Student: What is the target, and where does the binder sit?

Tutor: It is a GCN5 family acetyltransferase from Novimethylophilus kurashikiensis, possibly just one domain. The site is an exposed strand with neighbouring helices and loops. The structures and binding outcomes we discuss are all computer predictions, not measurements.

Student: The target sequence is: MQAEDHASLMELWRASEGVILRESDTPDAMARFLARNLDTSWVALHDNAMVGSIMAGQDGWRGYLYHVAVHPDWRRQGIGTQLVEKAVAAIQSRGIPRIHCLVKHDNADAQAFWLKHGFTRRDDVVDFAL

The starting binder, a nanobody, is: QVQLVETGGGLVQTGGSLRLSCKASGRIDDNYVMGWFRQAPGKERDFVAKIRWGDGYTTYADSVKGRFTISRDNASNMVYLLMNNLKPEDTAVYYCAASKIEIRRVGEGESPTYWGQGTQVTVSS

Co-folded model of the target and the binder:
């Protein structure tokens, strides 16, 4: 992964209101993630600009979708759908049926998007982070 | 793999109109964005207008809004630029461009832009 790729992804994510950014979204951390998850992570390119992303991974047990973003100028063209379909198919091809994502509680548009793609909201657990 | 041929350039007086045409050869699917750019002598190539092939959504440079209209005909693989109320500062070589939205793994490949040969538009005072 090149430094230009990380900068381009960060620029896309900052422009995308629903993306949860962490101080740990460093070039080194992203390179480690992609070293494990290159075949499940995708970008949408137009004229060499990143207009969409999905950072998707799996640990042999569950799949996870992070940083799903489409640039505001490119929305409503099915780019988000194509990215999710690519990532889900790649994870499922490894025999992993359960795939998860996190959505801010006040992001109704993102929640509607995931419901449309067959994800269900879980109300039976809470998330604890160290 | 996409070839673009522009026609319709020429000499026109201030206040006049021209319609540029661009014929695309090759397969143009819903993932393409087509557009027009222009380059005046000694200047960089500037964006004029673009249109998304799949749904027809248009974007214009501020300098041409209200005067220029981009359109497409999917059946004939044509893109048009109707230029009204032309001004001397619109004098330039106009280029048709095409680029495809591509879904790829992170860090793999490029998304090339295809360009036509250009057509000269000259607006006399």
């Amino acid at each position: 992964m090149q430094a230009e790729d990380h900068a381009s992804l960060m620029e896309l994510w900052r422009a995308s209101e629903g993306v949860i950014l962490r101080e740990s979204d460093t070039p080194d951390a992203m390179a480690r993630f992609l070293a494990r998850n290159l075949d499940t992570s995708w970008v949408a390119l137009h004229d060499n600009a990143m207009v969409g992303s999905i950072m998707a991974g799996q640990d042999g047990w569950r799949g996870y979708l992070y940083h799903v973003a489409v640039h505001p100028d490119w929305r409503r063209q099915g780019i988000g759908t194509q990215l999710v379909e690519k990532a889900v198919a790649a994870i499922q091809s490894r025999g992993i049926p359960r795939i998860h994502c996190l959505v801010k509680h006040d992001n109704a548009d993102a929640q509607a998007f995931w419901l449309k793609h067959g994800f269900t909201r879980r109300d039976d657990v809470v998330d604890f982070a160290l | 793999q996409v070839q673009l041929v522009e026609t319709g350039g020429g000499l026109v007086q201030t206040g006049g109109s021209l319609r540029l045409s661009c014929k695309a050869s090759g397969r143009i699917d819903d993932n393409y964005v087509m557009g027009w750019f222009r380059q005046a002598p000694g200047k960089e190539r500037d964006f004029v207008a673009k249109i998304r092939w799949g749904d027809g959504y248009t974007t214009y440079a501020d300098s041409v809004k209200g005067r220029f209209t981009i359109s497409r005909d999917n059946a004939s693989n044509m893109v048009y630029l109707l230029m009204n109320n032309l001004k001397p500062e619109d004098t330039a070589v106009y280029y048709c461009a095409a680029s495809k939205i591509e879904i790829r793994r992170v860090g793999e490949g490029e998304s090339p832009t295809y360009w036509g040969q250009g057509t000269q538009v000259t607006v006399s005072s």

How do they meet?

Tutor: We number each chain sequentially, without an antibody scheme. The binder's CDR3 runs along the target strand, its Glu102 and Arg104 making backbone hydrogen bonds with target Leu45 and Val43. CDR1 and CDR2 approach the target's His46, Trp74 and Gln77.

Student: What does p.Asn31Arg/p.Ile101Leu do to the binder?

Tutor: It ranks better and becomes the best design so far. In CDR1, Asn31 only grazes the target's Gln82, whereas the longer arginine hydrogen-bonds to it and to the Gln77 backbone. In CDR3, Leu101 keeps target Trp74 and Ile79 while trading His46 for the hydrophobic Ala44 and Val51. Either substitution could help, although binder Ile103 loses some packing.

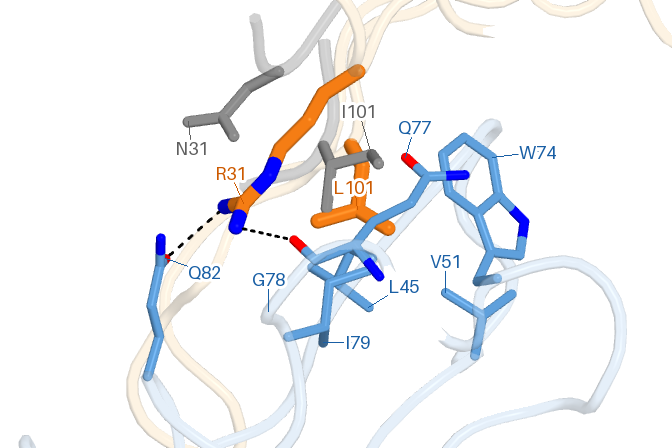
Binder p.Asn31Arg/p.Ile101Leu near target Val51, Trp74, Gln77 and Gln82, with old side chains gray, new ones orange and target residues blue. Each close-up shows one of several predicted models, with close polar atoms joined by dashes; only those that persist from model to model count as bonds in the text.

Student: And p.Arg31Lys/p.Ser111Gly on top of that?

Tutor: Predicted affinity is far lower, so we keep the previous design. No reliable pose emerges. Lysine offers fewer hydrogen-bonding groups than arginine, and glycine removes a CDR3 serine side chain that lies against target Leu45 and His46 and bonds to the Asp47 and Asn48 backbone. Either loss might matter.

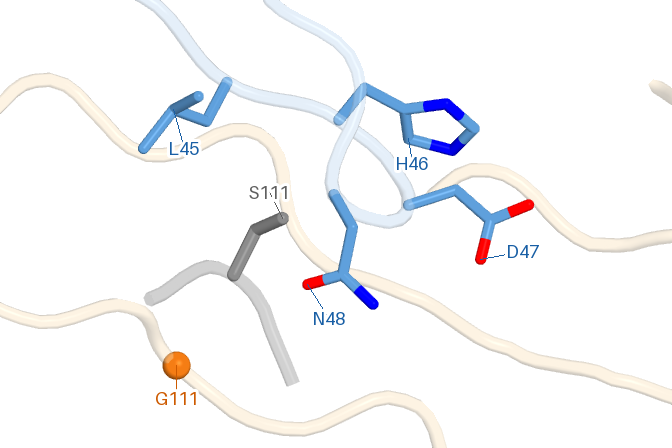
Binder p.Ser111Gly beside target Leu45, His46, Asp47 and Asn48.

Student: How does p.Arg104Val/p.Val106Leu fare?

Tutor: The modelled interaction gets stronger, and both carry forward. Val104 preserves the backbone bond to target Val43 and adds packing against Leu45. Leu106 keeps target Leu34 and Ser41, leaves Trp42, and reaches Leu9, Val43 and Met55. The pair probably buries more hydrophobic surface.

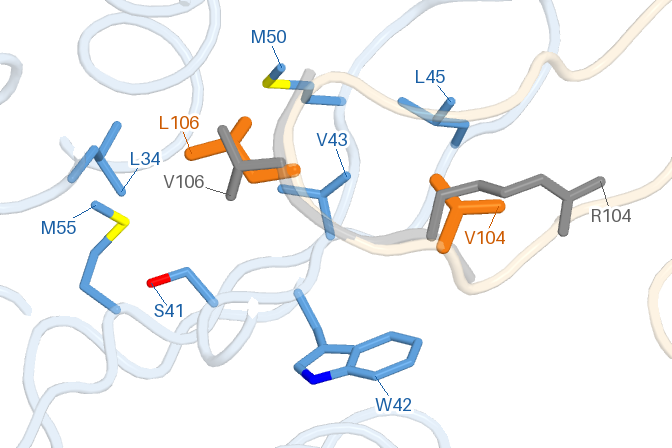
Binder p.Arg104Val/p.Val106Leu with target Leu34, Val43, Leu45 and Met55.

Student: What about p.Ile103Tyr?

Tutor: It ranks worse, so isoleucine stays. This CDR3 side chain sits between the target's Ala44 and the helix bearing Gln82 and Lys86. Tyrosine adds contacts with Ile79 and Leu83 there, but binder Arg31 loses its bond to Gln82. The bulky ring may disturb that neighbouring interaction.

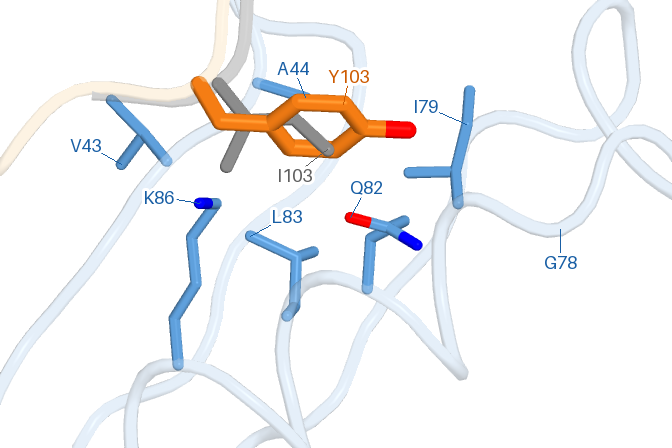
Binder p.Ile103Tyr among target Ala44, Ile79, Gln82, Leu83 and Lys86.

Student: Suppose we make p.Leu101Lys/p.Val104Ile.

Tutor: That is predicted to impair binding severely, and we discard it. The model finds no dependable arrangement. Leu101 normally nestles among target Ala44, Val51, Trp74 and Ile79, where burying a charge would be costly. Lysine is the likelier culprit, though the conservative substitution at 104 is not tested alone.

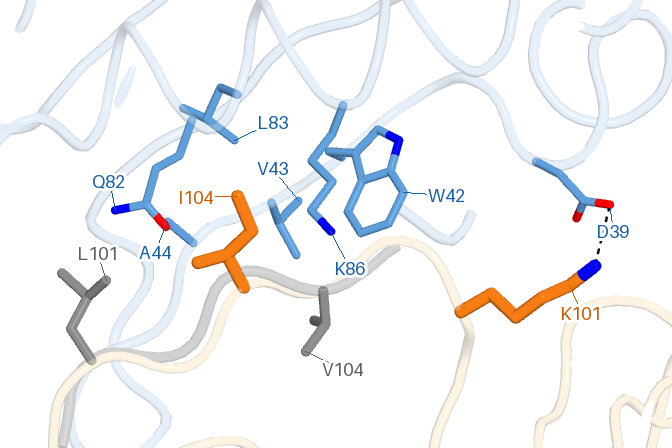
Binder p.Leu101Lys/p.Val104Ile, shown with target Trp42, Val43, Ala44 and Leu83.

Student: And p.Leu101Gly/p.Leu106Ala?

Tutor: It ranks far worse, and both leucines stay. The binder's placement becomes uncertain. Shortening these side chains presumably leaves two hydrophobic target patches unfilled, one around Val51 and Ile79, the other around Leu9 and Met55.

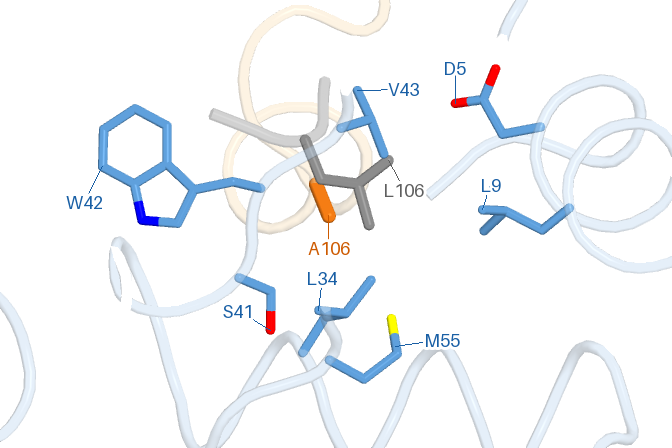
Binder p.Leu106Ala facing target Leu9, Leu34, Val43 and Met55.

Student: What happens with p.Gly107Asn?

Tutor: Predicted affinity is lower, so glycine remains. This CDR3 position only brushes target Asp5. Asparagine also brushes Leu38, but the adjacent binder Leu106 stops packing against target Ser41. Glycine may allow a backbone shape that seats the leucine.

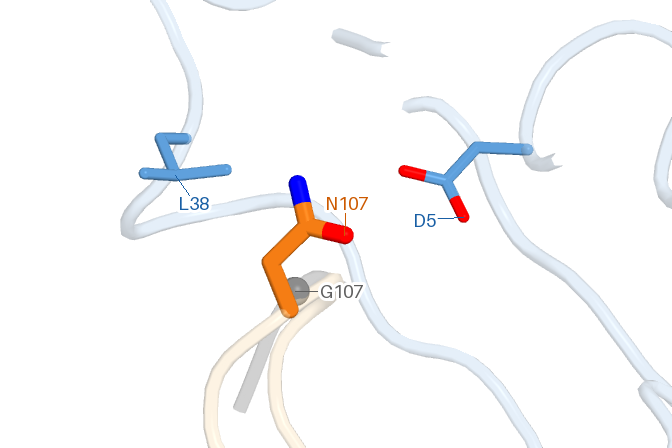
Binder p.Gly107Asn near target Asp5 and Leu38.

Student: How about p.Arg31Gly?

Tutor: The design is predicted to bind more weakly, and we keep arginine. The bonds to target Gln77 and Gln82 vanish, and binder Val33, Arg52 and Leu101 each lose a contact. This isolated substitution suggests that Arg31 both grips the target and steadies its neighbours.

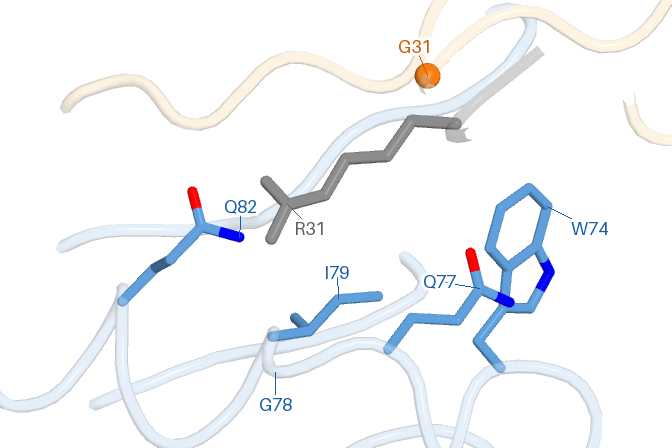
Binder p.Arg31Gly beside target Trp74, Gln77 and Gln82.

Student: What does p.Glu102Ile give?

Tutor: Higher predicted affinity, making it the best design so far. Both residues form the same backbone bond to target Leu45, so direct contacts do not explain the gain. Isoleucine's preference for strand conformations may help. Elsewhere, binder Arg52 swaps a backbone bond for a salt bridge with target Asp73, and binder Ser99 gains a bond to His46, although binder Glu108 approaches the like-charged target Asp39.

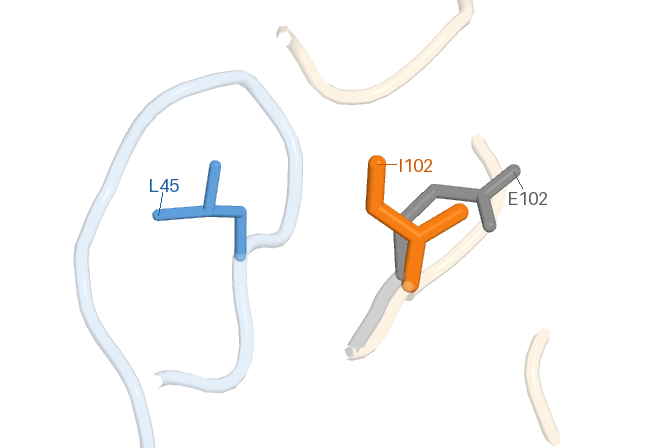
Binder p.Glu102Ile alongside target Leu45.

Student: And p.Val104Arg/p.Leu106Val, restoring those starting residues?

Tutor: The modelled interaction gets much weaker, so the reversal is dropped. The backbone bonds survive and Arg104 still covers target Leu45, but Val106 no longer reaches Leu9, Val43 or Met55. Binder Arg52 also loses its salt bridge. I suspect the shorter reach at 106, though these two positions again move together.

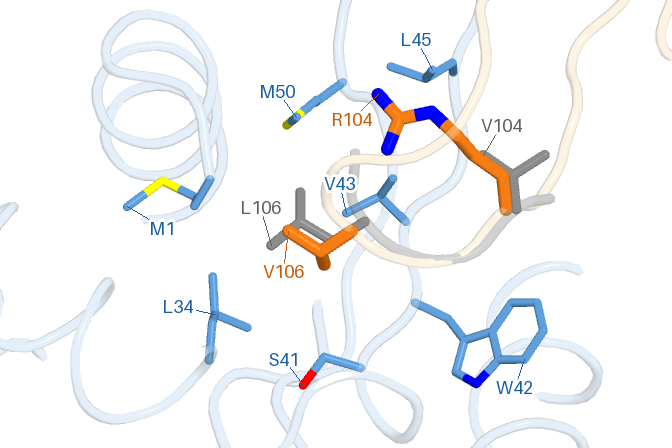
Binder p.Val104Arg/p.Leu106Val with target Leu34, Trp42, Val43 and Leu45.

Student: Where does p.Val33Ala/p.Lys50Trp land?

Tutor: It ranks better, and we adopt both. Lys50 in CDR2 has no lasting target contact, whereas tryptophan lies against target His46 and Asp47. Ala33 in CDR1 keeps His46 but releases Trp74, and its small size may make room for the new ring. Binder Arg52 exchanges its salt bridge for a bond to the target's Asp73 backbone and packing against Trp74 and Gln77.

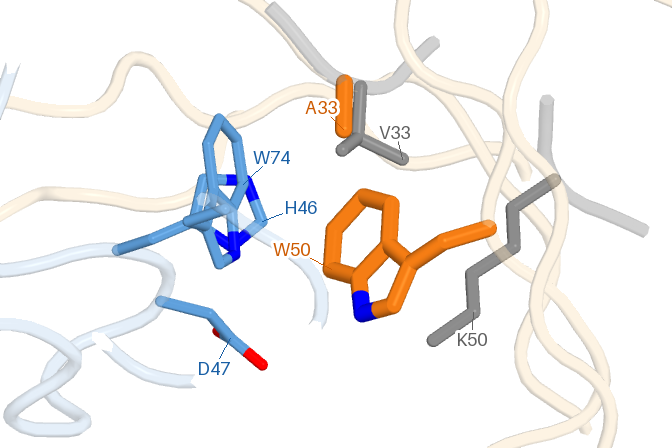
Binder p.Val33Ala/p.Lys50Trp around target His46, Asp47 and Trp74.

Student: What comes of p.Thr59Ile/p.Thr113Glu?

Tutor: The pair is predicted to impair binding and is left behind. In CDR2, Ile59 makes closer contact with target Asp73. In CDR3, Glu113 bonds to target Asn48, but replaces threonine's hydrogen bond to Asp47 with a nearby negative charge. Repulsion plausibly outweighs the gains.

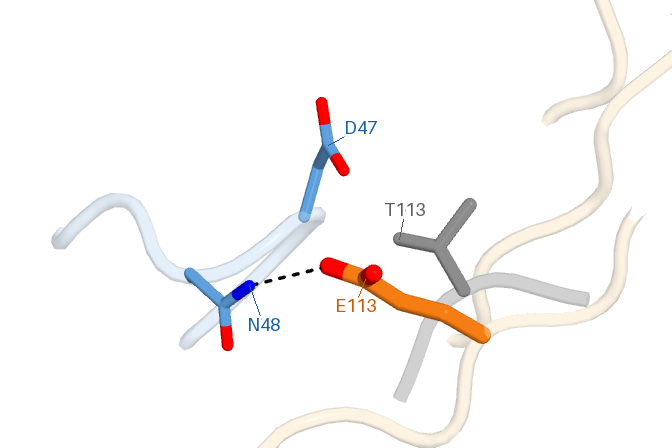
Binder p.Thr113Glu beside target Asp47 and Asn48.

Student: And p.Ala33Gln/p.Arg52Thr?

Tutor: Predicted affinity is much lower, so neither is kept. Gln33 regains target Trp74, but the short Thr52 merely skims Gln77, giving up arginine's hold on Asp73 and Trp74. Binder Arg31 and Tyr57 also lose hydrogen bonds to this target loop. Lost reach at 52 or crowding at 33 could be responsible.

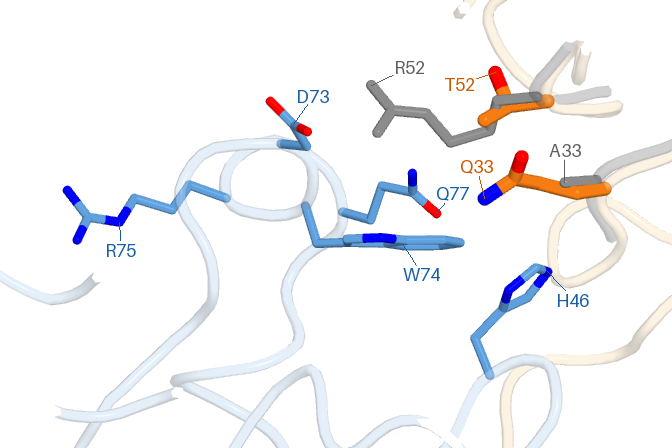
Binder p.Ala33Gln/p.Arg52Thr near target His46, Asp73, Trp74 and Gln77.

Student: How does p.Ser99Thr/p.Glu110Arg compare?

Tutor: It ranks far worse and is set aside. In CDR3, Thr99 still lies against target His46 and Asp47 but lacks serine's hydrogen bonds to them, and binder Leu101 loses His46. Position 110 hardly engages the target either way. Threonine's extra methyl may spoil a close fit, though the charge reversal could contribute.

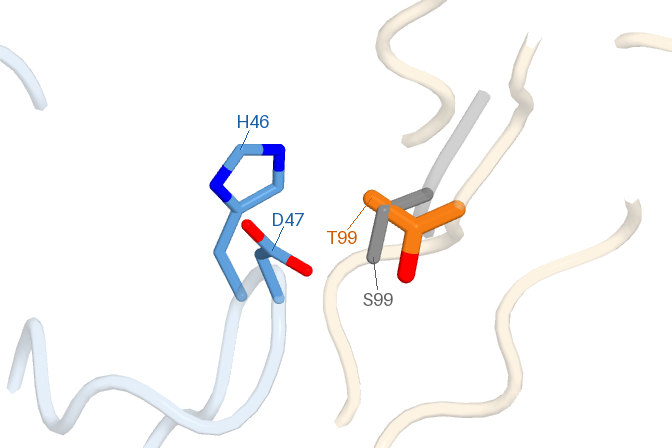
Binder p.Ser99Thr against target His46 and Asp47.

Student: What about p.Gly107Ala?

Tutor: It is predicted to bind far more weakly, so glycine stays. Only a faint contact with target Asp5 disappears, too little to explain that. Since the larger asparagine does less harm, backbone conformation seems a better explanation than bulk.

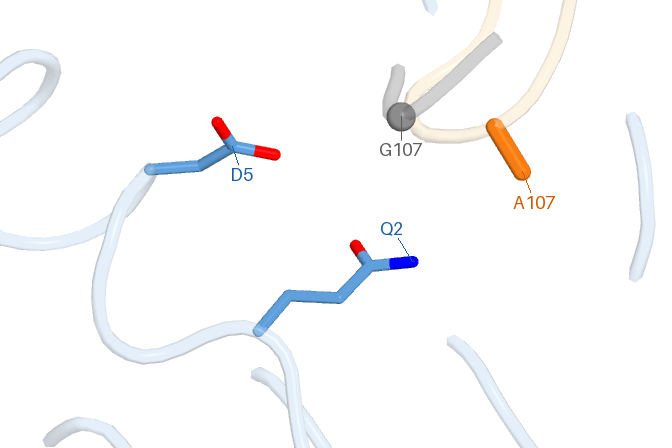
Binder p.Gly107Ala near target Gln2 and Asp5.

Student: And p.Lys100Arg/p.Gly109Lys/p.Glu110Gly?

Tutor: This is predicted to improve binding, and all three carry forward. These CDR3 positions only skirt target Leu45, before and after, so the effect is probably indirect. Binder Ile103 gains packing against target Trp42 and Leu83, and binder Glu108 no longer sits close to target Asp39, while binder Ser111 loses packing. The loop may settle differently, and its added positive charge may suit the nearby aspartates.

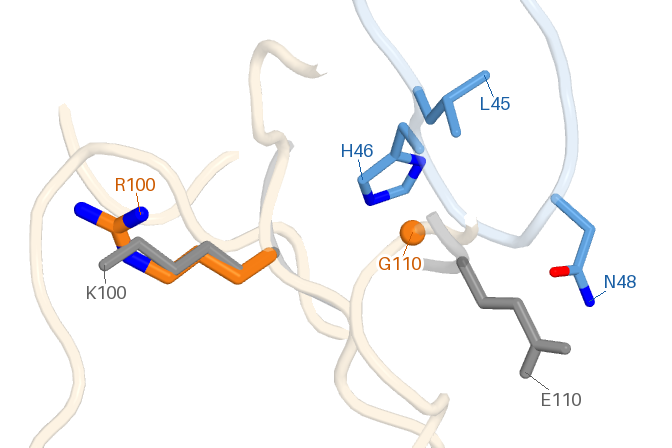
Binder p.Lys100Arg/p.Glu110Gly near target Leu45, His46 and Asn48.

Student: What does p.Ile102Lys/p.Arg105Ile/p.Gly107Lys do?

Tutor: The modelled interaction gets far weaker, and none is retained. With no trustworthy pose, we can only note what is removed: the strand-favoring Ile102, the CDR3 arginine that rests against target Asp39 and Trp42, and the sensitive Gly107. Any could account for it.

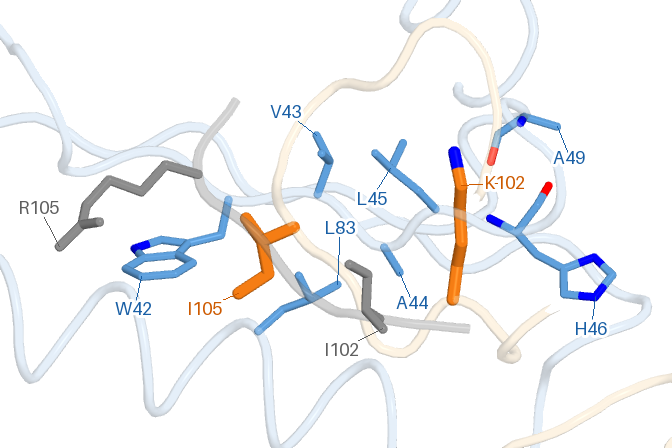
Binder p.Ile102Lys/p.Arg105Ile laid onto the earlier design's pose, with target Trp42, Val43 and Leu45.

Student: And p.Ile102Pro/p.Thr113Tyr?

Tutor: It ranks far worse and is dropped. The complex cannot be modelled with confidence. Proline lacks an amide hydrogen and probably disrupts pairing with target Leu45, while tyrosine replaces the small threonine that bonds to target Asp47. Their effects cannot be separated.

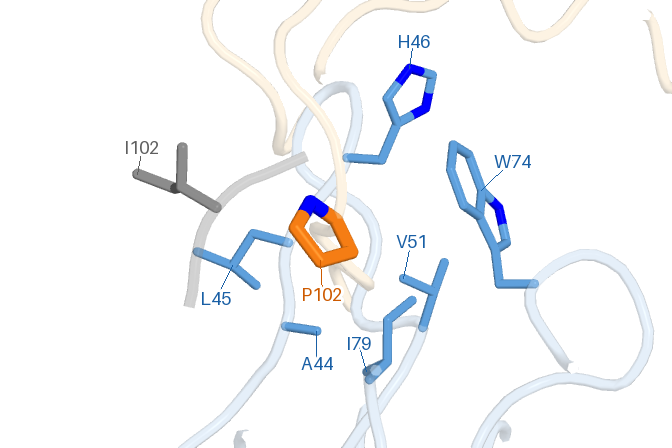
Binder p.Ile102Pro laid onto the earlier design's pose, with target Ala44, Leu45 and His46.

Student: Which design is best overall?

Tutor: The one reached with p.Lys100Arg/p.Gly109Lys/p.Glu110Gly. It also carries Arg31, Ala33, Trp50, Leu101, Ile102, Val104 and Leu106, ranks far better than the start, and has a confidently predicted interface.

Its sequence is: QVQLVETGGGLVQTGGSLRLSCKASGRIDDRYAMGWFRQAPGKERDFVAWIRWGDGYTTYADSVKGRFTISRDNASNMVYLLMNNLKPEDTAVYYCAASRLIIVRLGEKGSPTYWGQGTQVTVSS

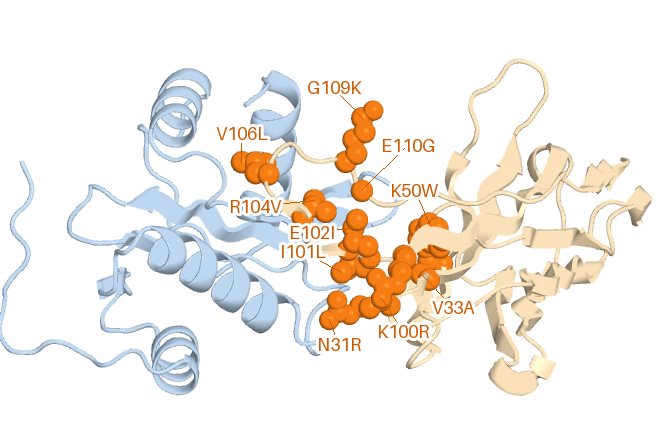
The whole final complex, with the target pale blue, the binder pale orange and side chains that differ from the start as orange spheres.

Student: So what does this target want from a binder?

Tutor: The predictions favor a CDR3 that pairs its backbone with target Ser41, Val43 and Leu45, with strand-favoring residues at binder 102 and 104. Aliphatic side chains fill the surrounding patches: Leu101 by target Val51, Trp74 and Ile79, Ile103 by Trp42 and Leu83, and Leu106 by Leu9, Leu34 and Met55. Glycine is preferred at binder 107.

Around that core, they favor long hydrogen-bond donors at binder 31 and 52 for the target's Asp73, Gln77 and Gln82, Trp50 together with Ala33 at target His46, and small hydroxyl residues, Ser99 and Thr113, by target Asp47.

They argue against tyrosine at binder 103 and, on evidence from combined substitutions, against charge at 101, shortened side chains at 52, 101 or 106, proline in the paired strand, and an acidic residue facing the target's Asp47.